Engineer: One arginine on a target helix touches both of the binder helices that face it. The target is a Roadblock/LAMTOR2 domain-containing protein from Streptomyces, and the design is an 84-residue minibinder.

Target sequence: MATEAELTGELERLRACVAQVTGALVVDDDGRVLARDVSGTVQHPLGPRTADALRAALHLAAAAGHGTAHELLVRADHGWVGAYTAGPSAALALVTAPQANVGRLRLEARRSSTRIGALIEGAPGPQENTRP

Starting binder: NFEIYGGLYPIAYRYAYENGDEKTLEEILRQIRRVIERKRAGASPEEIAEGIEKILDRLEKLAKDNPELVKQVEEVREMLRRAQ

Computed backbone of the complex, before any changes:
């Protein structure tokens, strides 16, 4: 079972890899926030909104005949908003400044969501061999 | 349950497309929405699994003449078993 500290550590790693990420959450499919890392002090009720949006993306992909969705990325007036499936029951949500490199963002978000999914499933996280 | 929803929607849409049956599609989508809403409202994991099983049972009956859809139903049923 993943602890909040383990999940938060992954979110901090994500922000270290992509400086323009200004906030990140791990949410469950009910919109409950399992971990957060938000730059600054503003707290938003993004948990429920993220779960709703990702379900809508799953629905949209199916309606288009494209199967299931794994990634939602919204280019908005003041930055990007992303949602990524993280294992079977959770999602990584993120928000960025407008100058974020979207290619780098997508790469690092997928890596983080994969690690987060593994942590929540109770397996050891994606273990990089740690041999010195 | 994102994985389960991601499995249910494509089966419902493919069935409806192949059979021209938008009414049944809308009914199934309402069933899925109800499960989502009940889970958010605090229904037990057992109640949610029962709701999903009812949707899968219905999809299996609807898809009986399409072996690929039946296989997809069984894949989602396995996802549900793993989630329990």
């Amino acid at each position: 079972m993943a602890t909040e500290a383990e999940l938060t550590g992954e979110l901090e790693r994500l922000r270290a890899c992509v400086a323009q990420v200004t906030g990140a959450l791990v949410v469950d499919d009910d919109g409950r926030v399992l971990a957060r890392d938000v730059s600054g002090t503003v707290q938003h009720p993004l948990g429920p909104r993220t779960a709703d949006a990702l379900r809508a993306a799953l629905h949209l992909a199916a309606a288009a005949g494209h199967g299931t969705a794994h990634e939602l990325l919204v280019r908005a007036d003041h930055g990007w908003v992303g949602a990524y499936t993280a294992g079977p029951s959770a999602a990584l949500a993120l928000v960025t400044a407008p100058q974020a490199n979207v290619g780098r963002l997508r790469l690092e978000a997928r890596r983080s969501s994969t690690r987060i999914g593994a942590l929540i499933e109770g397996a050891p996280g994606p273990q990089e061999n740690t041999r010195p | 349950n994102f994985e389960i929803y991601g499995g249910l929607y494509p089966i419902a849409y493919r069935y409806a497309y192949e059979n021209g049956d938008e009414k049944t599609l809308e009914e199934i989508l309402r069933q899925i929405r109800r499960v989502i809403e009940r889970k958010r409202a605090g229904a037990s994991p057992e109640e949610i699994a029962e709701g999903i099983e009812k949707i899968l049972d219905r999809l299996e009956k609807l898809a009986k003449d399409n072996p690929e859809l039946v296989k997809q139903v069984e894949e989602v049923r396995e996802m549900l078993r793993r989630a329990q």

Analyst: That is the target's Arg55, with aspartates to one side and a leucine and alanine surface to the other. Every structure and outcome here is predicted, with no measurements involved.

Engineer: Should I prioritize Y13F+L29V+R40Y in the first round? Binder Tyr13 hydrogen-bonds to the target's His59, which binder Leu29 also touches. Binder Arg40 pairs with target Asp52 and bonds to the Asp30 backbone.

Analyst: No, predicted binding falls, so the starting design remains our reference, the best so far. The variant has no reliable placement on the target. Lost polar contacts may matter, but the three mutations can't be separated.

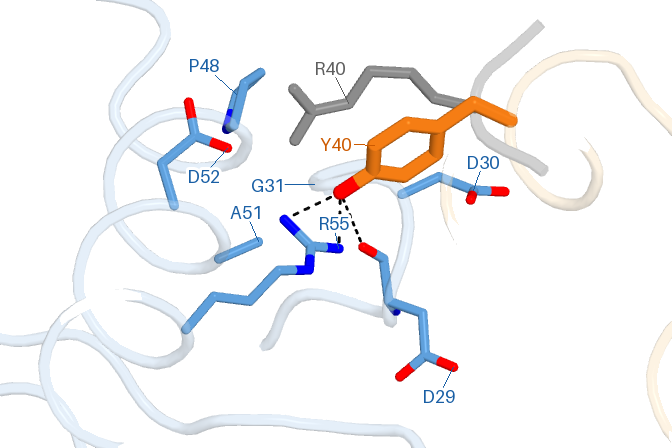
R40Y is shown with the old side chain gray, the new one orange and target residues, including Asp30, Asp52 and Arg55, blue. Throughout, dashed lines are the polar contacts of just the one model drawn; the text counts only contacts that most of the models share.

Engineer: Does Y13S damage binding? Besides its hydrogen bond, that tyrosine rests against the target's His59, Ala62 and Ala63.

Analyst: It does; modelled binding suffers, and no convincing complex emerges. Serine keeps a hydroxyl but is probably too short to reach the histidine or cover the alanines.

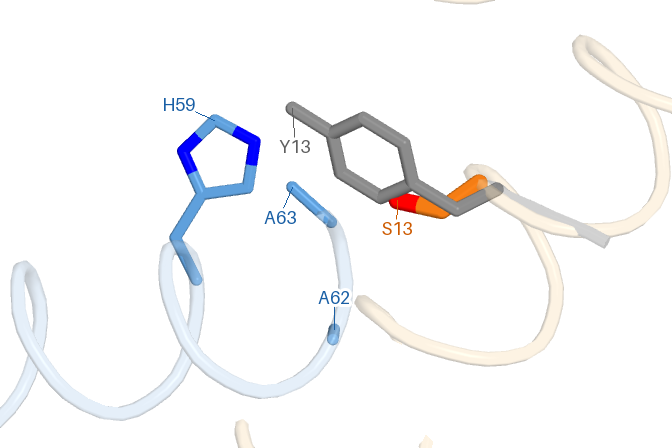
Y13S is shown beside target His59, Ala62 and Ala63.

Engineer: Suppose Y17R goes into the binder's first helix, where Tyr17 makes no steady target contact. What happens?

Analyst: Binding is predicted to improve, and this becomes the reference. Arg17 only grazes the target's Ala62, Ala63 and Gly65, so the contacts don't readily explain the gain.

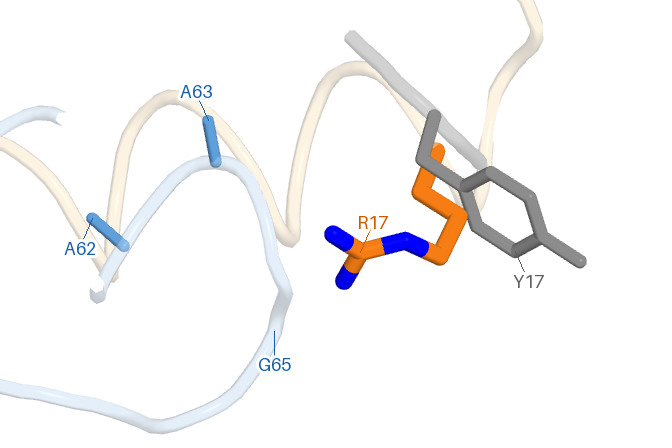
Y17R is shown near target Ala62, Ala63 and Gly65.

Engineer: Does G6A gain or lose affinity? Gly6, in the same binder helix, just brushes target Leu58 and Thr68.

Analyst: It loses predicted affinity against this reference, and its placement becomes uncertain. The added methyl may be hard to accommodate as the helix currently sits.

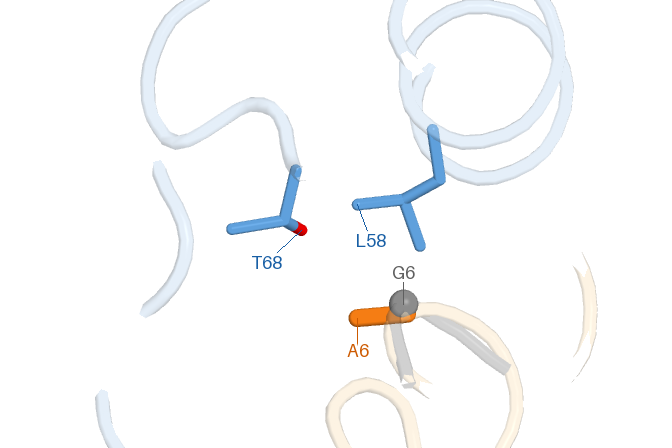
G6A is shown with target Leu58 and Thr68.

Engineer: Is N66D worth prioritizing? Asn66 lies in a binder loop with no lasting target contact.

Analyst: Not particularly; computed binding is about the same, and the reference stays. The aspartate also makes no steady contact, so its charge is probably too remote to matter.

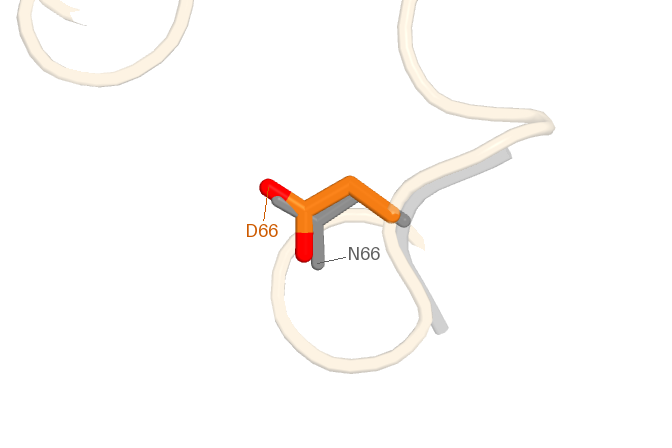
N66D is shown with no target residue close enough to draw.

Engineer: Assess whether N1S+G6A harms binding. Binder Asn1 hydrogen-bonds through its backbone to target Asp29, and Gly6 still skims the target surface.

Analyst: It does; predicted binding suffers. Ser1 keeps that bond, adds one to the target's Pro88 backbone and touches Ser89, while Ala6 meets target Leu58. However, binder Pro10 loses contact with target Gly67. The alanine may shift the helix, at a cost the new contacts don't repay.

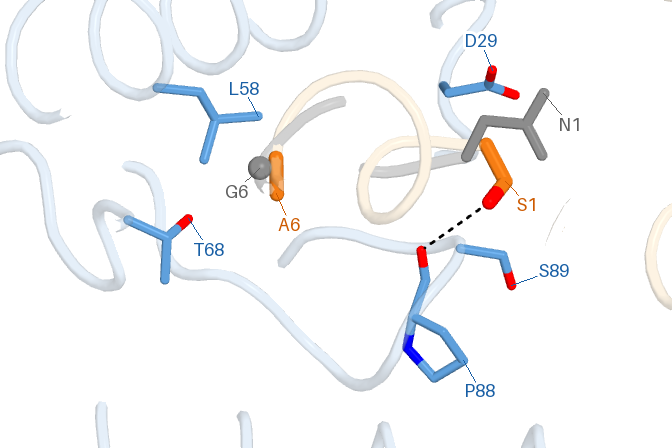
N1S+G6A is shown with target Asp29, Leu58, Thr68, Pro88 and Ser89.

Engineer: What would E46A do? Glu46 is on the binder's third helix, without a steady partner on the target.

Analyst: Probably very little, according to the prediction, so it isn't carried forward. Alanine doesn't engage the target either, which suggests this position contributes little to recognition.

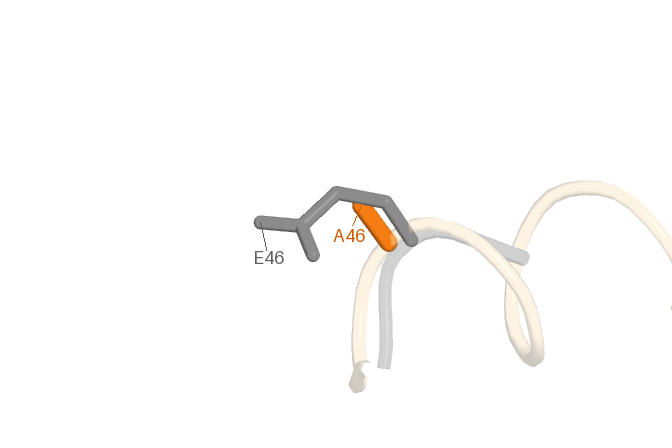
E46A is shown with no target residue in drawing range.

Engineer: Does Y13M gain or lose affinity? It replaces the binder ring lying against target His59, Ala62 and Ala63.

Analyst: It loses affinity in the model. Methionine touches all three but lacks the hydrogen bond to His59, and binder Arg40 regaining its bond to the target's Asp30 backbone doesn't compensate. Taken with serine, this suggests the position needs both tyrosine's bulk and its far-reaching hydroxyl.

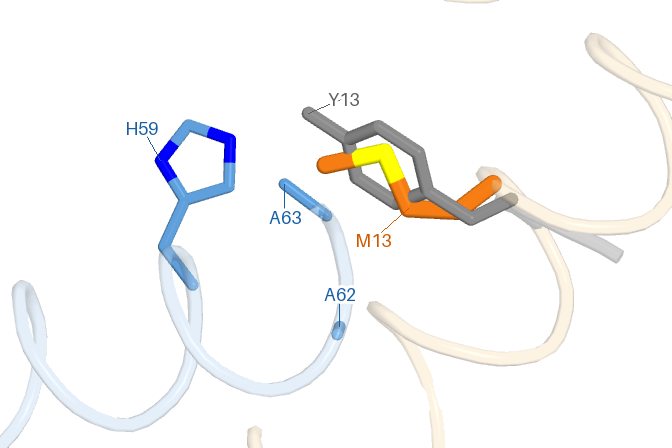
Y13M is shown against target His59, Ala62 and Ala63.

Engineer: Should I prioritize I36Q+K39D? On the binder's second helix, Ile36 leans on target Arg55, and Lys39 forms salt bridges with target Asp29 and Asp30.

Analyst: No, predicted binding falls sharply, leaving no dependable bound arrangement. An aspartate facing two others would likely be repelled, and glutamine replaces a hydrophobic contact with a polar group. Either or both could be responsible.

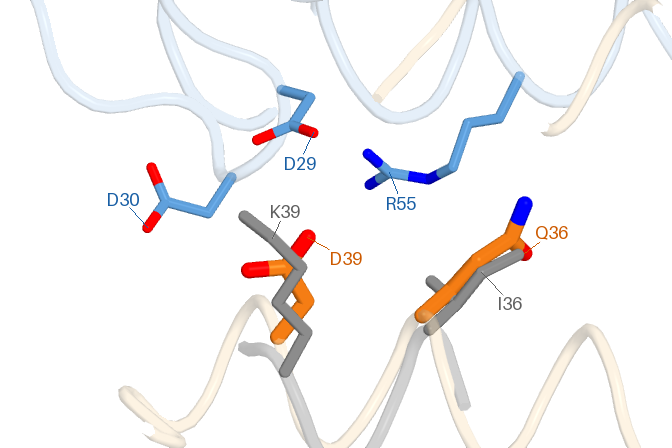
I36Q+K39D is shown with target Asp29, Asp30 and Arg55.

Engineer: Does F2E+Y13F damage binding? Binder Phe2 sits among the target's Asp28, Asp29, Ala51, Leu54, Arg55, Leu58, Ser89, Ala90 and Ala91. Binder Tyr13 has its bond to target His59.

Analyst: It does; modelled binding suffers badly, and the binder can't be placed with confidence. Glutamate would bury a charge in a largely hydrophobic pocket edged by aspartates. That is a plausible cause, though the tyrosine hydroxyl disappears in the same round.

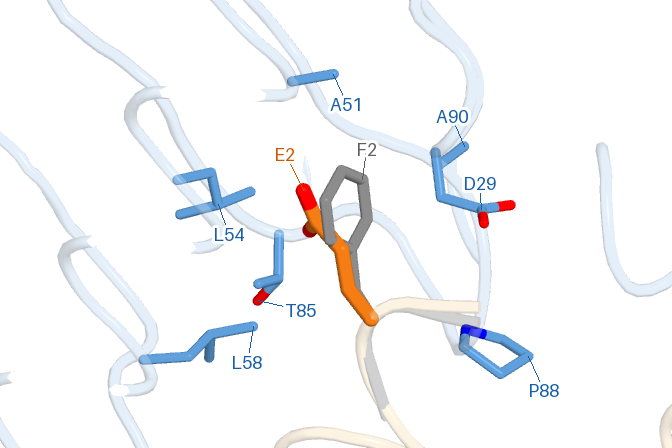
F2E is overlaid on the earlier design's pose, among target residues including Asp29, Leu54, Leu58 and Ala90.

Engineer: Suppose G6Y+P10Y is introduced. Binder Gly6 lightly touches target Leu58 and Thr68, and binder Pro10 rests on target Ala62 and Gly67.

Analyst: Binding is expected to weaken. Tyr6 spreads over target Leu58, Ala62, Gly67 and Thr68, and binder Asn1 picks up target Ser89, but Tyr10 scarcely reaches Ala62. Two large rings a helical turn apart may be competing for one small surface.

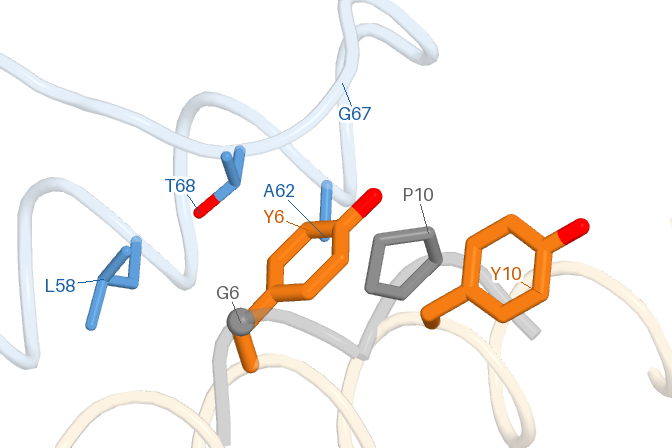
G6Y+P10Y is shown with target Leu58, Ala62, Gly67 and Thr68.

Engineer: Tell me whether R40E gains or loses affinity. Binder Arg40 forms a salt bridge with target Asp52, but lies near the target's positive Arg49 and Arg55.

Analyst: It loses predicted affinity. Glu40 pairs with Arg55 but now has the negative Asp52 close by, and binder Phe2 loses contact with target Asp28. In this mixed patch, Asp52 appears to be the more useful partner.

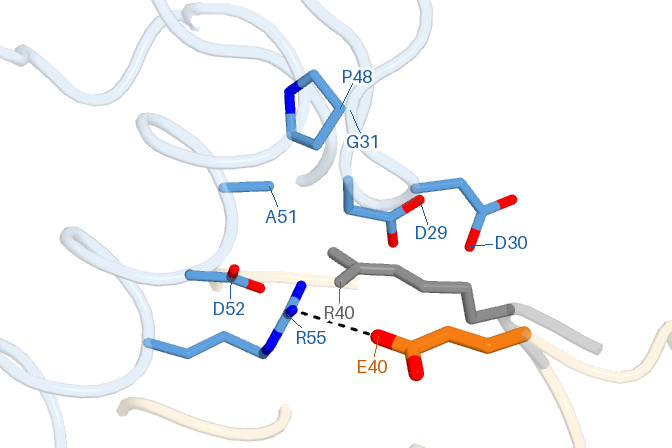
R40E is shown near target residues including Asp30, Asp52 and Arg55.

Engineer: Does N1S+E3A+P10I deserve priority? Binder Asn1 and Glu3 bond through their backbones to target Asp29 and Pro88 respectively, and binder Pro10 covers target Ala62 and Gly67.

Analyst: Yes, computed binding rises, and all three mutations enter the reference. Ser1 again adds contacts with target Pro88 and Ser89. Ala3 keeps the backbone bond, which needs no glutamate side chain. Ile10 retains proline's contacts and reaches target Thr68, while binder Arg17 gains a bond to the target's Ala63 backbone. Isoleucine may suit both the surface and the helix better, but no single mutation can take the credit.

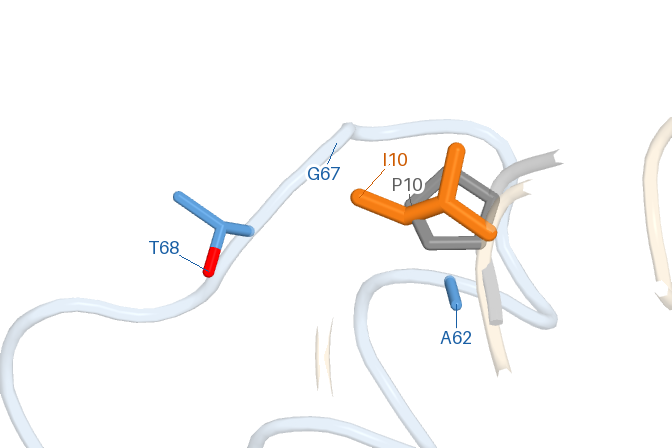
P10I is shown against target Ala62, Gly67 and Thr68.

Engineer: Is F2S+I36V damaging? Binder Phe2 occupies the pocket by target Leu54 and Leu58, and binder Ile36 lies against target Arg55.

Analyst: Yes, predicted binding suffers greatly, with no trustworthy docking position. Serine would leave the pocket mostly empty, and valine has less reach than isoleucine. Both rounds that replace Phe2 fare very poorly, suggesting an anchor, although neither changes it alone.

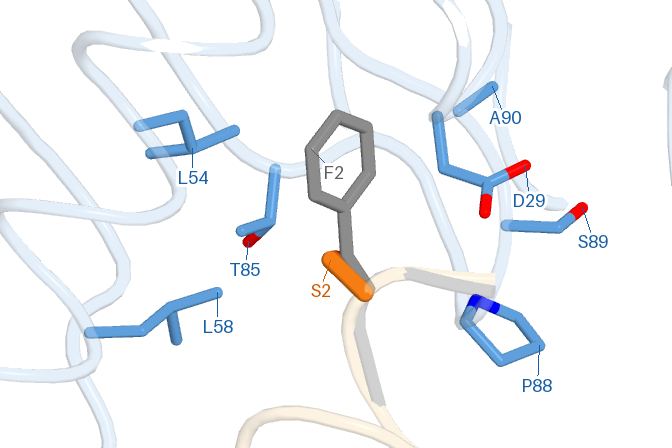
F2S is overlaid on the earlier design's pose, among target residues including Leu54, Leu58, Pro88 and Ala90.

Engineer: What happens if G6A goes into the present reference? Here binder Gly6 makes only glancing contact with target Leu58.

Analyst: Binding is predicted to improve, and the mutation is kept. Ala6 now sits against Leu58, plausibly filling a small hydrophobic gap. The same mutation is unfavorable in the earlier background, both alone and with N1S, so its value depends on its neighbors. Perhaps replacing binder Pro10 lets the helix accommodate the methyl, though E3A could also contribute.

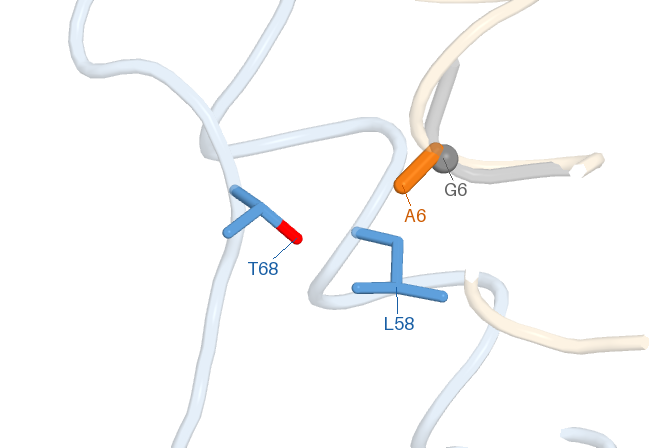
G6A is shown beside target Leu58 and Thr68.

Engineer: Does E26Q+R40K gain or lose affinity? Both lie on the binder's second helix, where Glu26 has no steady target contact and Arg40 pairs with target Asp52.

Analyst: It gains modelled affinity and becomes the reference. Gln26 stays out of steady contact, while Lys40 keeps the salt bridge and remains near target Arg49 and Arg55. The contacts are essentially unchanged, so they don't reveal which mutation helps or why.

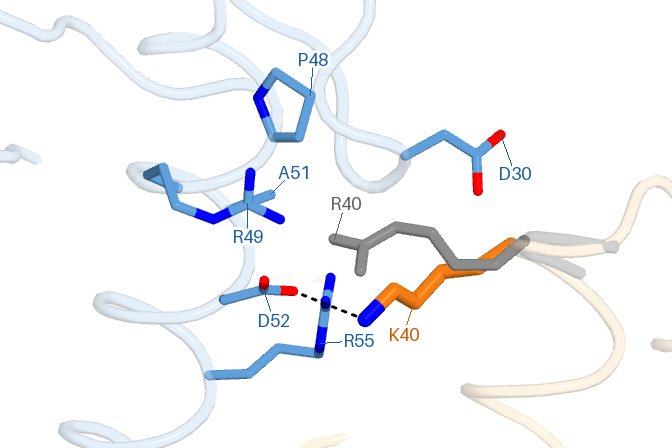
R40K is shown with target residues including Arg49, Asp52 and Arg55.

Engineer: Should I prioritize T24S? Thr24, also on the binder's second helix, has no persistent contact with the target.

Analyst: There is no particular reason to; predicted binding is about the same, and the reference stands. Serine is a conservative replacement and likewise finds no target partner.

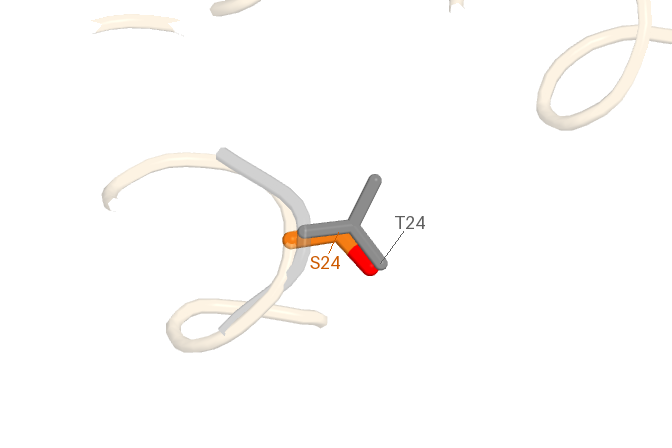
T24S is shown with no target residue near enough to include.

Engineer: Which design comes out best overall?

Analyst: The one carrying N1S+E3A+G6A+P10I+Y17R+E26Q+R40K. It is predicted to be far better than the starting binder, with a confidently modelled interface.

Final binder: SFAIYAGLYIIAYRYARENGDEKTLQEILRQIRRVIERKKAGASPEEIAEGIEKILDRLEKLAKDNPELVKQVEEVREMLRRAQ

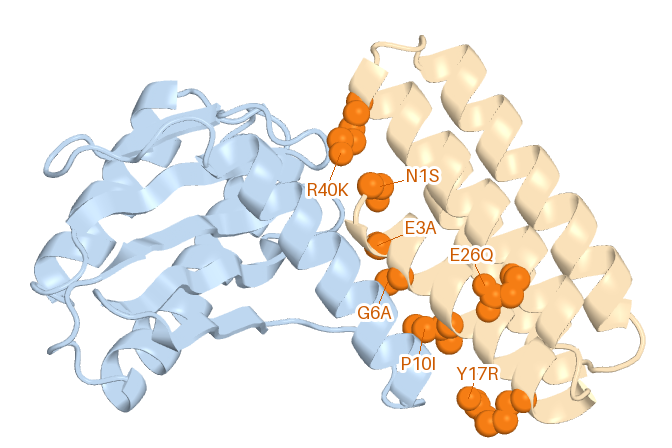
The final complex is shown with the target pale blue, the binder pale orange and side chains that differ from the start as orange spheres.

Engineer: So what does this target want from a binder?

Analyst: The predictions favor an aromatic anchor, binder Phe2, in the pocket by target Leu54 and Leu58, with the binder's first residues hydrogen-bonding to target Asp29 and Pro88. Along the first helix, binder Tyr5 and Tyr9 cover target Arg55, Leu58 and His59, though neither tyrosine is varied here. Binder Ala6 and Ile10 offer a small and a larger hydrophobic side chain, with alanine favored only after the nearby mutations. Binder Tyr13 supplies a ring and a hydroxyl for target His59. Arginine is favored at binder position 17, despite having no firm contact in the final complex.

On the second helix, the favored design keeps hydrophobic Leu29 and Ile36 against target His59 and Arg55. It also keeps positive side chains at binder positions 39 and 40, facing target Asp29, Asp30 and Asp52. The predictions argue against making those two positions acidic, putting a small polar or acidic residue in place of Phe2, trading away Tyr13, or crowding binder positions 6 and 10 with two large rings.